The target is the bacterial putative septation protein SpoVG.

Target sequence: MQITDVRIKLLNIDNRLKAIASVTFDDEIVIHDIKVIEGEEGLFLAMPSRKVGNDRYRDIAHPISSPAREKIETAVINKYNEEFEKQSSVETEPVTEENMETAENENE

Starting minibinder sequence: DLEEFASRIRYLMNRTTNPKIKAVLGKLLNVVETPPADGKKLAKKYANQLWKVGDKEKDYDIKAPVYLLAIAINMYIASQ

Here is the predicted structure of the unmutated complex.
């Protein structure tokens, strides 16, 4: 099972929920609504879940082995960093010329 | 909504063995089920405490939904 696409929507919210991700496997199946969360020890993922009964919830999809979880996390976090850097690296320092001549008015 | 928060809280309380997380969830549940006059202030306080105890949780199957719950409650309060 290969990850063949990762899409990131950066969230402009001042909290620890940094992004929403979608991951495509083998160009055939996509999992939506994966959340990228910043914890004290770094970024981690929350898989989408839904209510299935009174006080009962189930992941819509989740990795069932540590290697699968790591593969998904690595792919999503790498793509998050790429998208974050694109957003940050677009800004260039403009060359600002001070066109305002300082005409000191009348302190004589 | 408040009913969804209560259901999520009860679910997590039954799943976690972390006594600090369970204690904060219990306080949150009381506020959500029977909102007092200062319920928004208390819910914000307990959601922030949930963040802090979640930081120390090592089981990602508990840590992730604890963080999401705290985020969702704070967003709900901000929208009121």
């Amino acid at each position: 099972m290969q990850i063949t696409d990762v899409r990131i929507k950066l969230l402009n919210i001042d909290n620890r929920l940094k992004a929403i991700a979608s991951v495509t496997f083998d160009d055939e199946i996509v999992i939506h609504d994966i959340k990228v969360i910043e914890g004290e020890e770094g970024l981690f993922l929350a898989m989408p879940s839904r209510k299935v009964g009174n006080d009962r919830y189930r992941d819509i999809a989740h990795p069932i082995s540590s290697p699968a979880r790591e593969k998904i996390e690595t792919a999503v976090i790498n793509k998050y960093n790429e998208e974050f850097e694109k957003q940050s690296s677009v800004e260039t320092e403009p060359v600002t010329e001070e066109n305002m001549e300082t005409a000191e008015n009348e302190n004589e | 909504d408040l009913e969804e928060f209560a259901s999520r809280i009860r679910y997590l309380m039954n799943r976690t063995t972390n006594p600090k997380i369970k204690a904060v969830l219990g306080k949150l549940l009381n506020v959500v089920e029977t909102p007092p006059a200062d319920g928004k202030k208390l819910a914000k306080k307990y959601a922030n405490q949930l963040w802090k105890v979640g930081d120390k949780e090592k089981d990602y199957d508990i840590k992730a939904p604890v963080y999401l719950l705290a985020i969702a409650i704070n967003m709900y309060i901000a929208s009121q």

All structures and binding effects here are model predictions, and experiments might show something different.

The binder's R8, on helix 1, rests against the target's Y57. What happens when R8Y replaces its positive charge with an aromatic ring?

Prediction: Binding is expected to stay about the same. Y8 still lies against the target's Y57, while the binder's E4 loses its hydrogen bond to that residue. Either side chain seems to offer an adequate surface, and the starting design remains the baseline.

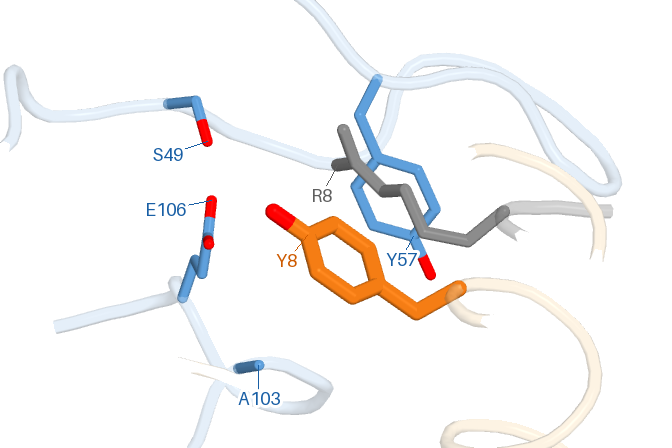
R8Y is shown near the target's Y57, with the old side chain in gray, the new one in orange and target residues in blue. Dashes in these pictures mark polar contacts in a single prediction; the text follows the consensus of the predictions, so the two can differ.

On helix 4, the binder's small A64 touches the target's A46. What does the larger hydrophobic side chain of A64L do here?

Prediction: The edit is predicted to diminish binding sharply, and the binder can no longer be placed reliably on the target. Two facing alanines let their backbones come close, so leucine probably lacks room. A64 stays.

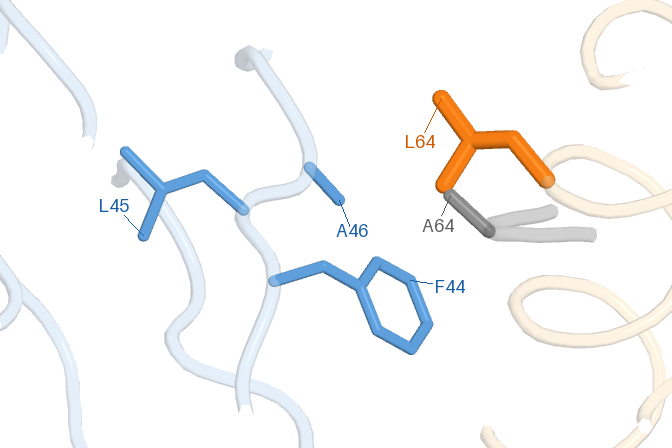
A64L is shown with the target's F44, L45 and A46.

The binder's Y67, also on helix 4, lies against the target's I37, G39 and F44 and hydrogen bonds to its R16. How does removing the hydroxyl with Y67F play out?

Prediction: Y67F is predicted to boost binding and joins the baseline. The ring keeps its neighbors and touches R16 without the hydrogen bond, while the binder's D55 gains a hydrogen bond to the backbone of the target's E40. This largely nonpolar patch may suit a plain ring better.

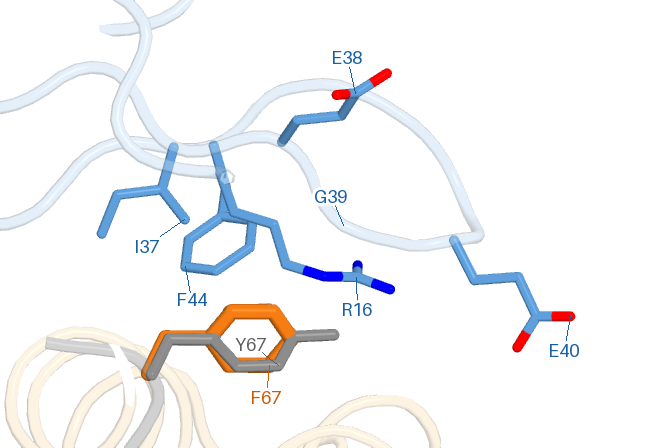
Y67F appears among the target's R16, I37, G39, E40 and F44.

Earlier in helix 4, the binder's Y60 leans on the target's F44. What follows when Y60W enlarges the ring?

Prediction: Modelled binding diminishes, so the baseline keeps Y60. W60 leaves F44 for the target's L45, P63 and R69, and the binder's D55 loses its salt bridge to the target's R16. The new contacts apparently do not repay those losses.

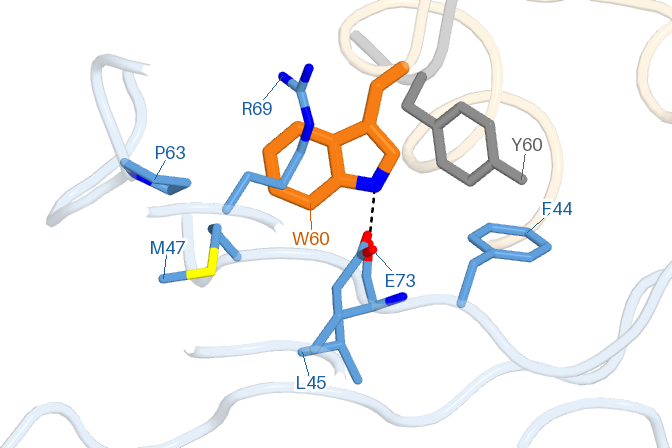
Y60W is drawn with the target's F44, L45, P63 and R69.

This round pairs R8A with L68T. The binder's R8 touches the target's Y57, and L68, on helix 4, sits against the target's K35, I37 and A46. What comes of shortening both?

Prediction: Together they are predicted to diminish binding greatly, with no dependable bound arrangement, and neither is kept. A small, polar threonine may cover the target's strands poorly, though the loss of the arginine could also matter.

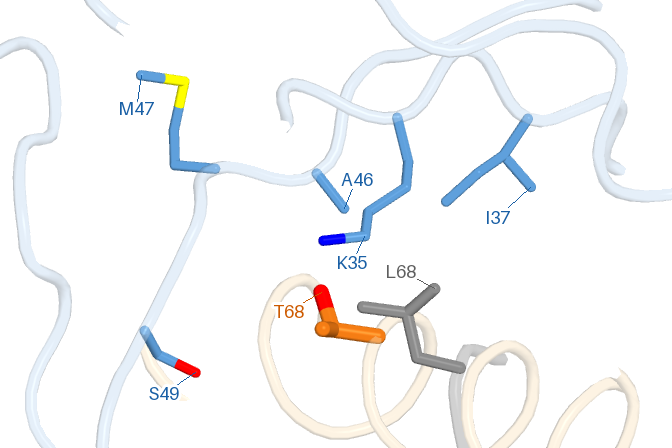
L68T is shown beside the target's K35, I37 and A46.

On helix 1, the binder's Y11 contacts the target's D55, R56 and Y57 and hydrogen bonds to the Y57 backbone. How does Y11D, a short acid in place of a ring, compare?

Prediction: A boost in binding is predicted, and D11 enters the baseline. It keeps the same partners and the backbone bond. The binder's S7 trades hydrogen bonds for packing against the target's D55 and Y57, and the binder's E4 loses its salt bridge to the target's K51. A compact side chain may fit better, but the contacts do not clearly explain the gain.

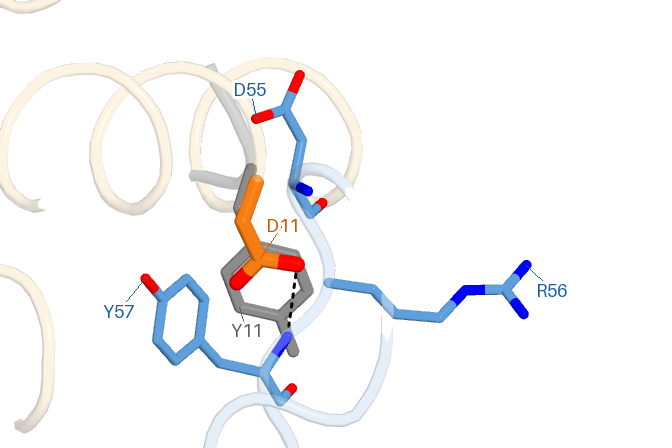
Y11D appears with the target's D55, R56 and Y57.

The binder's W51, on helix 3, meets the target's R16, while the binder's Y60 meets the target's F44. What do W51Y and Y60K do together?

Prediction: The pair is predicted to boost binding, and both edits are carried forward. Y51 still touches R16, and K60 exchanges the F44 contact for a salt bridge with E73 on a target helix. That charge pairing is a plausible reason, but this round cannot separate the two edits.

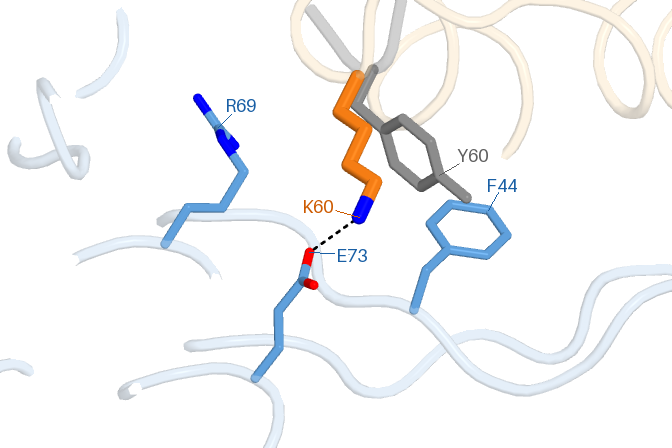
Y60K is drawn with the target's F44, R69 and E73.

The binder's Y51 now rests on the target's R16. What if Y51M swaps the ring for a flexible chain?

Prediction: Computed binding is essentially unchanged, and Y51 stays. M51 also reaches R16, though the binder's F67 loses touch with the target's G39. An aromatic ring seems optional at position 51.

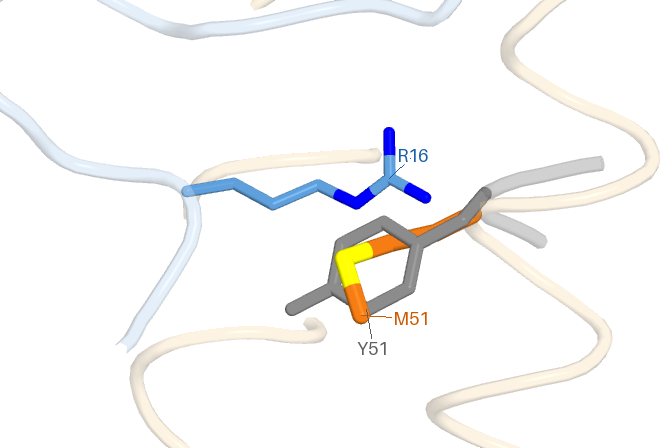
Y51M is shown next to the target's R16.

On helix 4, the binder's F67 touches the target's R16, I37, G39 and F44, and I71, one turn along, touches the target's R16 and L17. What happens when F67L and I71Y move the ring from one position to the other?

Prediction: Binding is predicted to diminish steeply, and the baseline holds. No trustworthy complex emerges to show why. Leucine might underfill the space at 67, tyrosine might crowd the target's loop at 71, or both.

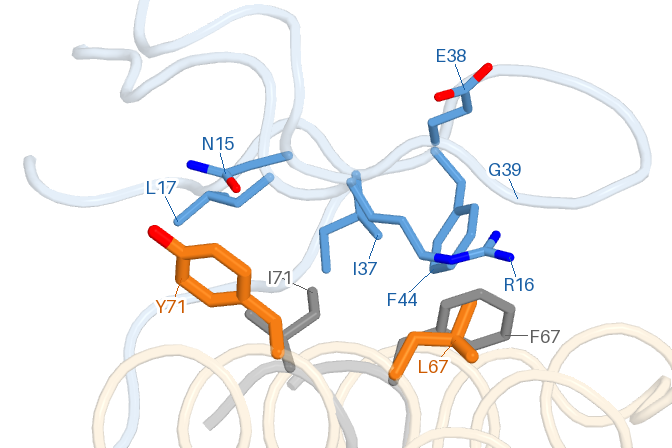
F67L and I71Y appear with the target's R16, L17, I37, G39 and F44.

The binder's A64 still faces the target's A46, now with K60 and F67 nearby on its own helix. How does A64L fare in this setting?

Prediction: Once more, predicted binding diminishes greatly, and the edit is dropped. The binder shifts, leaving L64 only grazing the target's F44 and A46. Its I71 gains contact with the target's I37, but its S7 leaves the target's Y57 and its R10 loses a salt bridge to the target's D55. Bulk on helix 4 appears to disturb helix 1 as well.

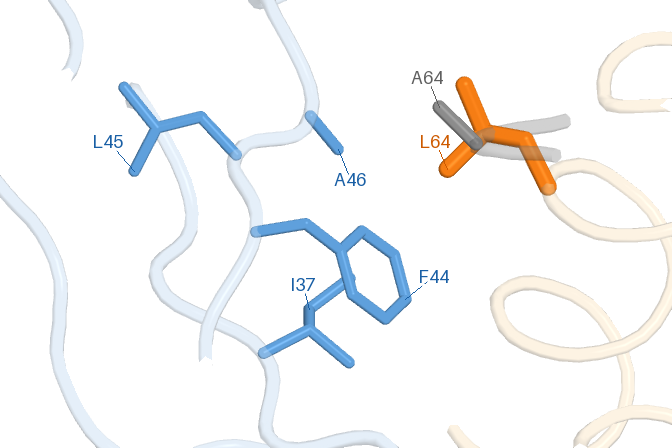
A64L is drawn with the target's I37, F44, L45 and A46.

In the baseline, the binder's E4 on helix 1 only brushes the target's Y57. What does the broad ring of E4W bring?

Prediction: E4W is predicted to diminish binding, so E4 remains. Tryptophan makes equally scant contact, and the binder's S7 no longer rests on Y57. The edit probably adds hydrophobic surface without burying it.

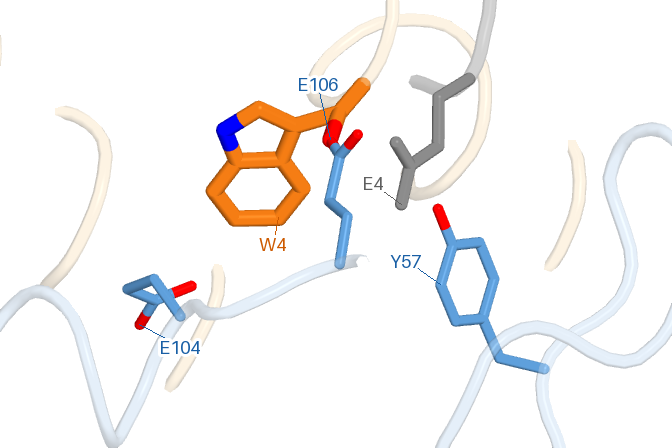
E4W is shown with the target's Y57, E104 and E106.

The binder's D11 touches the target's D55, R56 and Y57 and bonds to the Y57 backbone, while the binder's Y51 lies on the target's R16. What is the effect of D11E with Y51M?

Prediction: The combination diminishes modelled binding and is set aside. M51 keeps its R16 contact and the binder's A64 picks up the target's F44, but E11 loses both R56 and the backbone bond. Since Y51M alone made little difference, the likely cause is that glutamate's extra carbon misplaces the acid group.

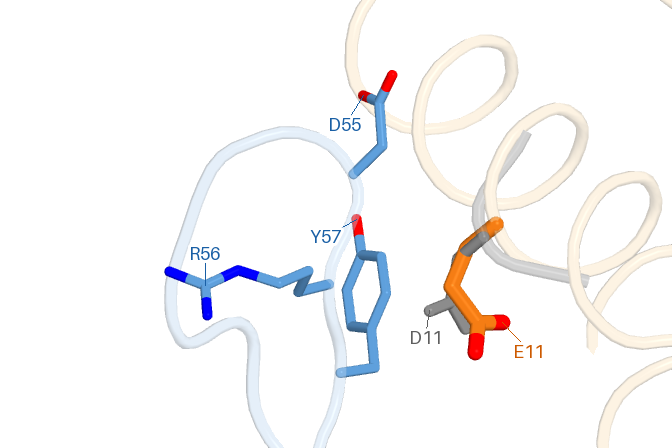
D11E appears beside the target's D55, R56 and Y57.

R8K preserves charge and I71L preserves size. With the binder's R8 on the target's Y57, and its I71 on the target's R16 and L17, how does this pair do?

Prediction: Binding is expected to diminish, and neither edit is adopted. K8 stays on Y57, and the binder's S7 gains a hydrogen bond to the backbone of the target's D55. L71 keeps L17 but trades R16 for the target's N15. That trade may be costly, although this round alone cannot assign the loss.

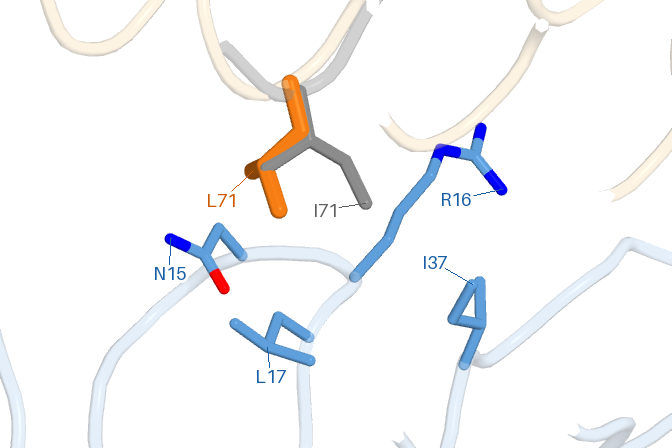
I71L is drawn with the target's N15, R16, L17 and I37.

Take the same binder residues, R8 against the target's Y57 and I71 against its R16 and L17. What if R8V shrinks one while I71W enlarges the other?

Prediction: These edits are predicted to diminish binding severely, leaving the binder's placement uncertain and the baseline unchanged. Tryptophan may be too large beside the target's loop, or valine too short to reach Y57.

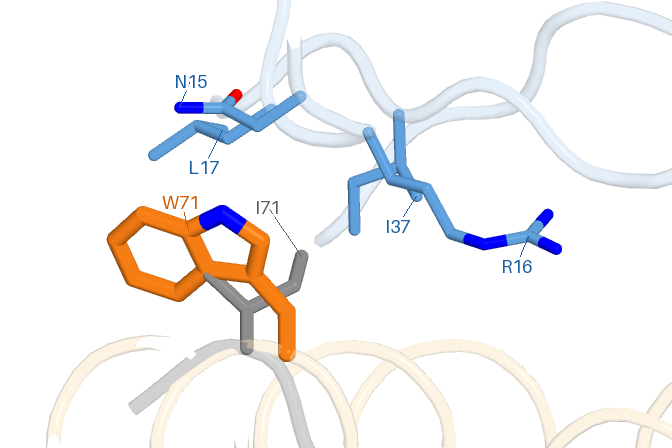
I71W is shown near the target's N15, R16, L17 and I37.

The binder's R8 and Y51 touch the target's Y57 and R16, respectively. What results when R8D reverses one charge and Y51R introduces another?

Prediction: Computed binding is greatly diminished, with no credible bound structure, and both edits are discarded. R51 could repel the target's R16, and D8 would offer Y57 little surface, but neither effect is isolated.

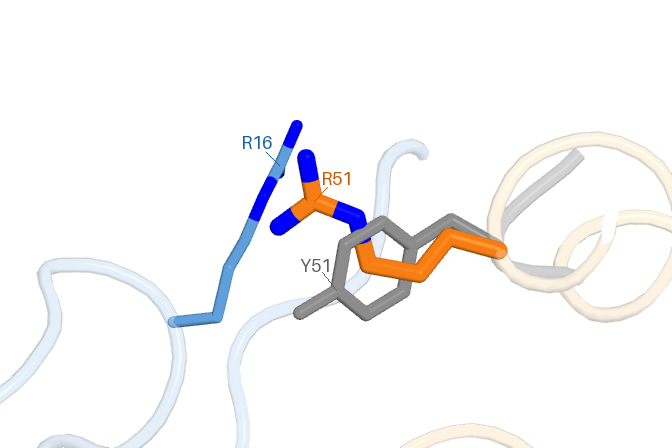
Y51R appears with the target's R16.

Return to the binder's A64, opposite the target's A46. Threonine is smaller than leucine, so where does A64T land?

Prediction: It too is predicted to diminish binding sharply, and alanine stays. T64 touches the target's F44 and A46, but the binder moves. Its D11 loses the bond to the target's Y57 backbone, and its K60 loses the salt bridge to the target's E73. Even a small branched side chain seems to be more than this spot can hold.

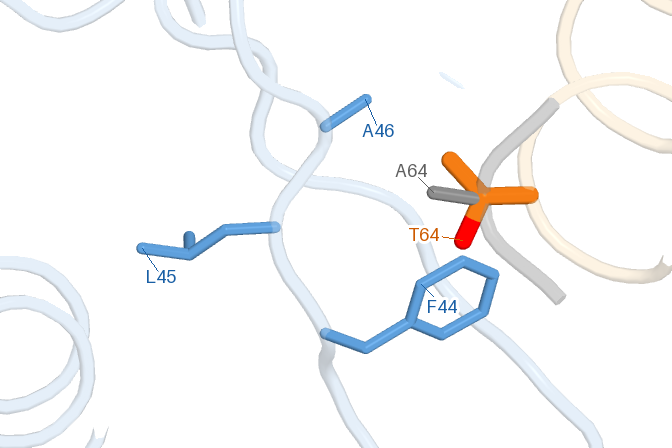
A64T is drawn with the target's F44, L45 and A46.

The binder's D11 sits against the target's D55, R56 and Y57, bonded to the Y57 backbone. What changes when D11H replaces the acid with a small polar ring?

Prediction: Expected binding holds about level, so the baseline keeps D11. H11 retains those neighbors and hydrogen bonds to the backbones of the target's D55 and Y57. This suggests that compact shape and backbone bonding matter more here than negative charge.

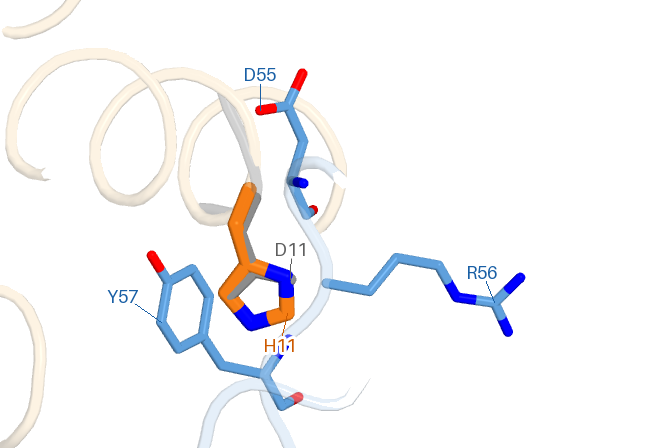
D11H is shown with the target's D55, R56 and Y57.

The binder's I71 lies against the target's R16 and L17. What does I71L, which only moves a branch in the side chain, do by itself?

Prediction: On its own, I71L is predicted to diminish binding, and I71 is retained. Leucine again touches the target's N15 and L17 and lets go of R16. Isoleucine's shape probably suits this loop better, which could also account for the result of R8K with I71L.

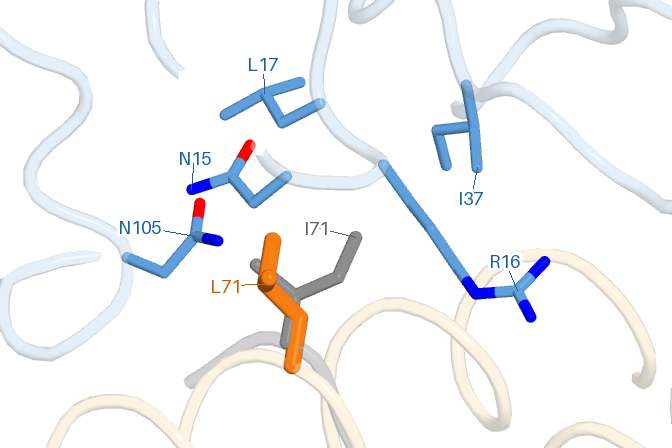
I71L appears beside the target's N15, R16, L17 and I37.

The best design in the series carries Y11D, W51Y, Y60K and Y67F. Together these edits are predicted to boost binding greatly over the start, and the interface is modelled with confidence.

Best design: DLEEFASRIRDLMNRTTNPKIKAVLGKLLNVVETPPADGKKLAKKYANQLYKVGDKEKDKDIKAPVFLLAIAINMYIASQ

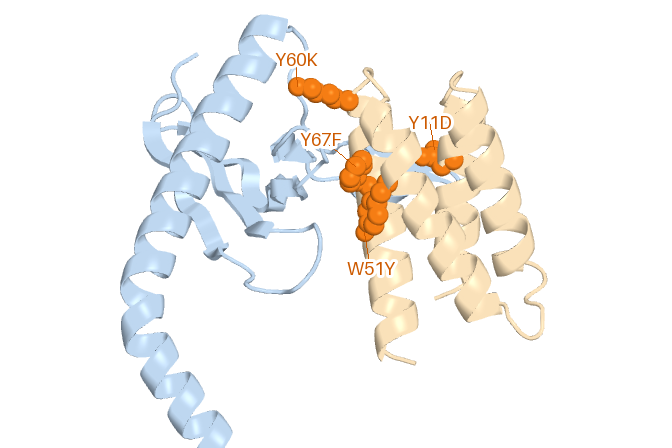
The whole complex shows the target in pale blue and the binder in pale orange, with side chains that differ from the start as orange spheres.

So what does SpoVG want from a binder? The predictions favor a closely fitted, nonpolar face on helix 4. That means alanine at 64 opposite the target's A46, phenylalanine at 67 against its I37, G39 and F44, and isoleucine at 71 beside its R16 and L17. The binder's L68 completes this face, though it is never edited alone.

Around that center, the predictions favor a compact polar residue at binder position 11, aspartate or histidine, that bonds to the target's Y57 backbone. Arginine or tyrosine serves at 8 against the same target residue, and tyrosine or methionine at 51 against the target's R16. The best design also pairs the binder's R10, K60 and D61 with the target's oppositely charged D55, E73 and R69, respectively.

Above all, the predictions argue against enlarging binder position 64. They also disfavor tryptophan at 4 or 60, leucine at 71 and probably glutamate at 11. Large rings at 71, leucine at 67, threonine at 68, arginine at 51 and short side chains at 8 deserve caution, though the evidence against them comes only from paired edits.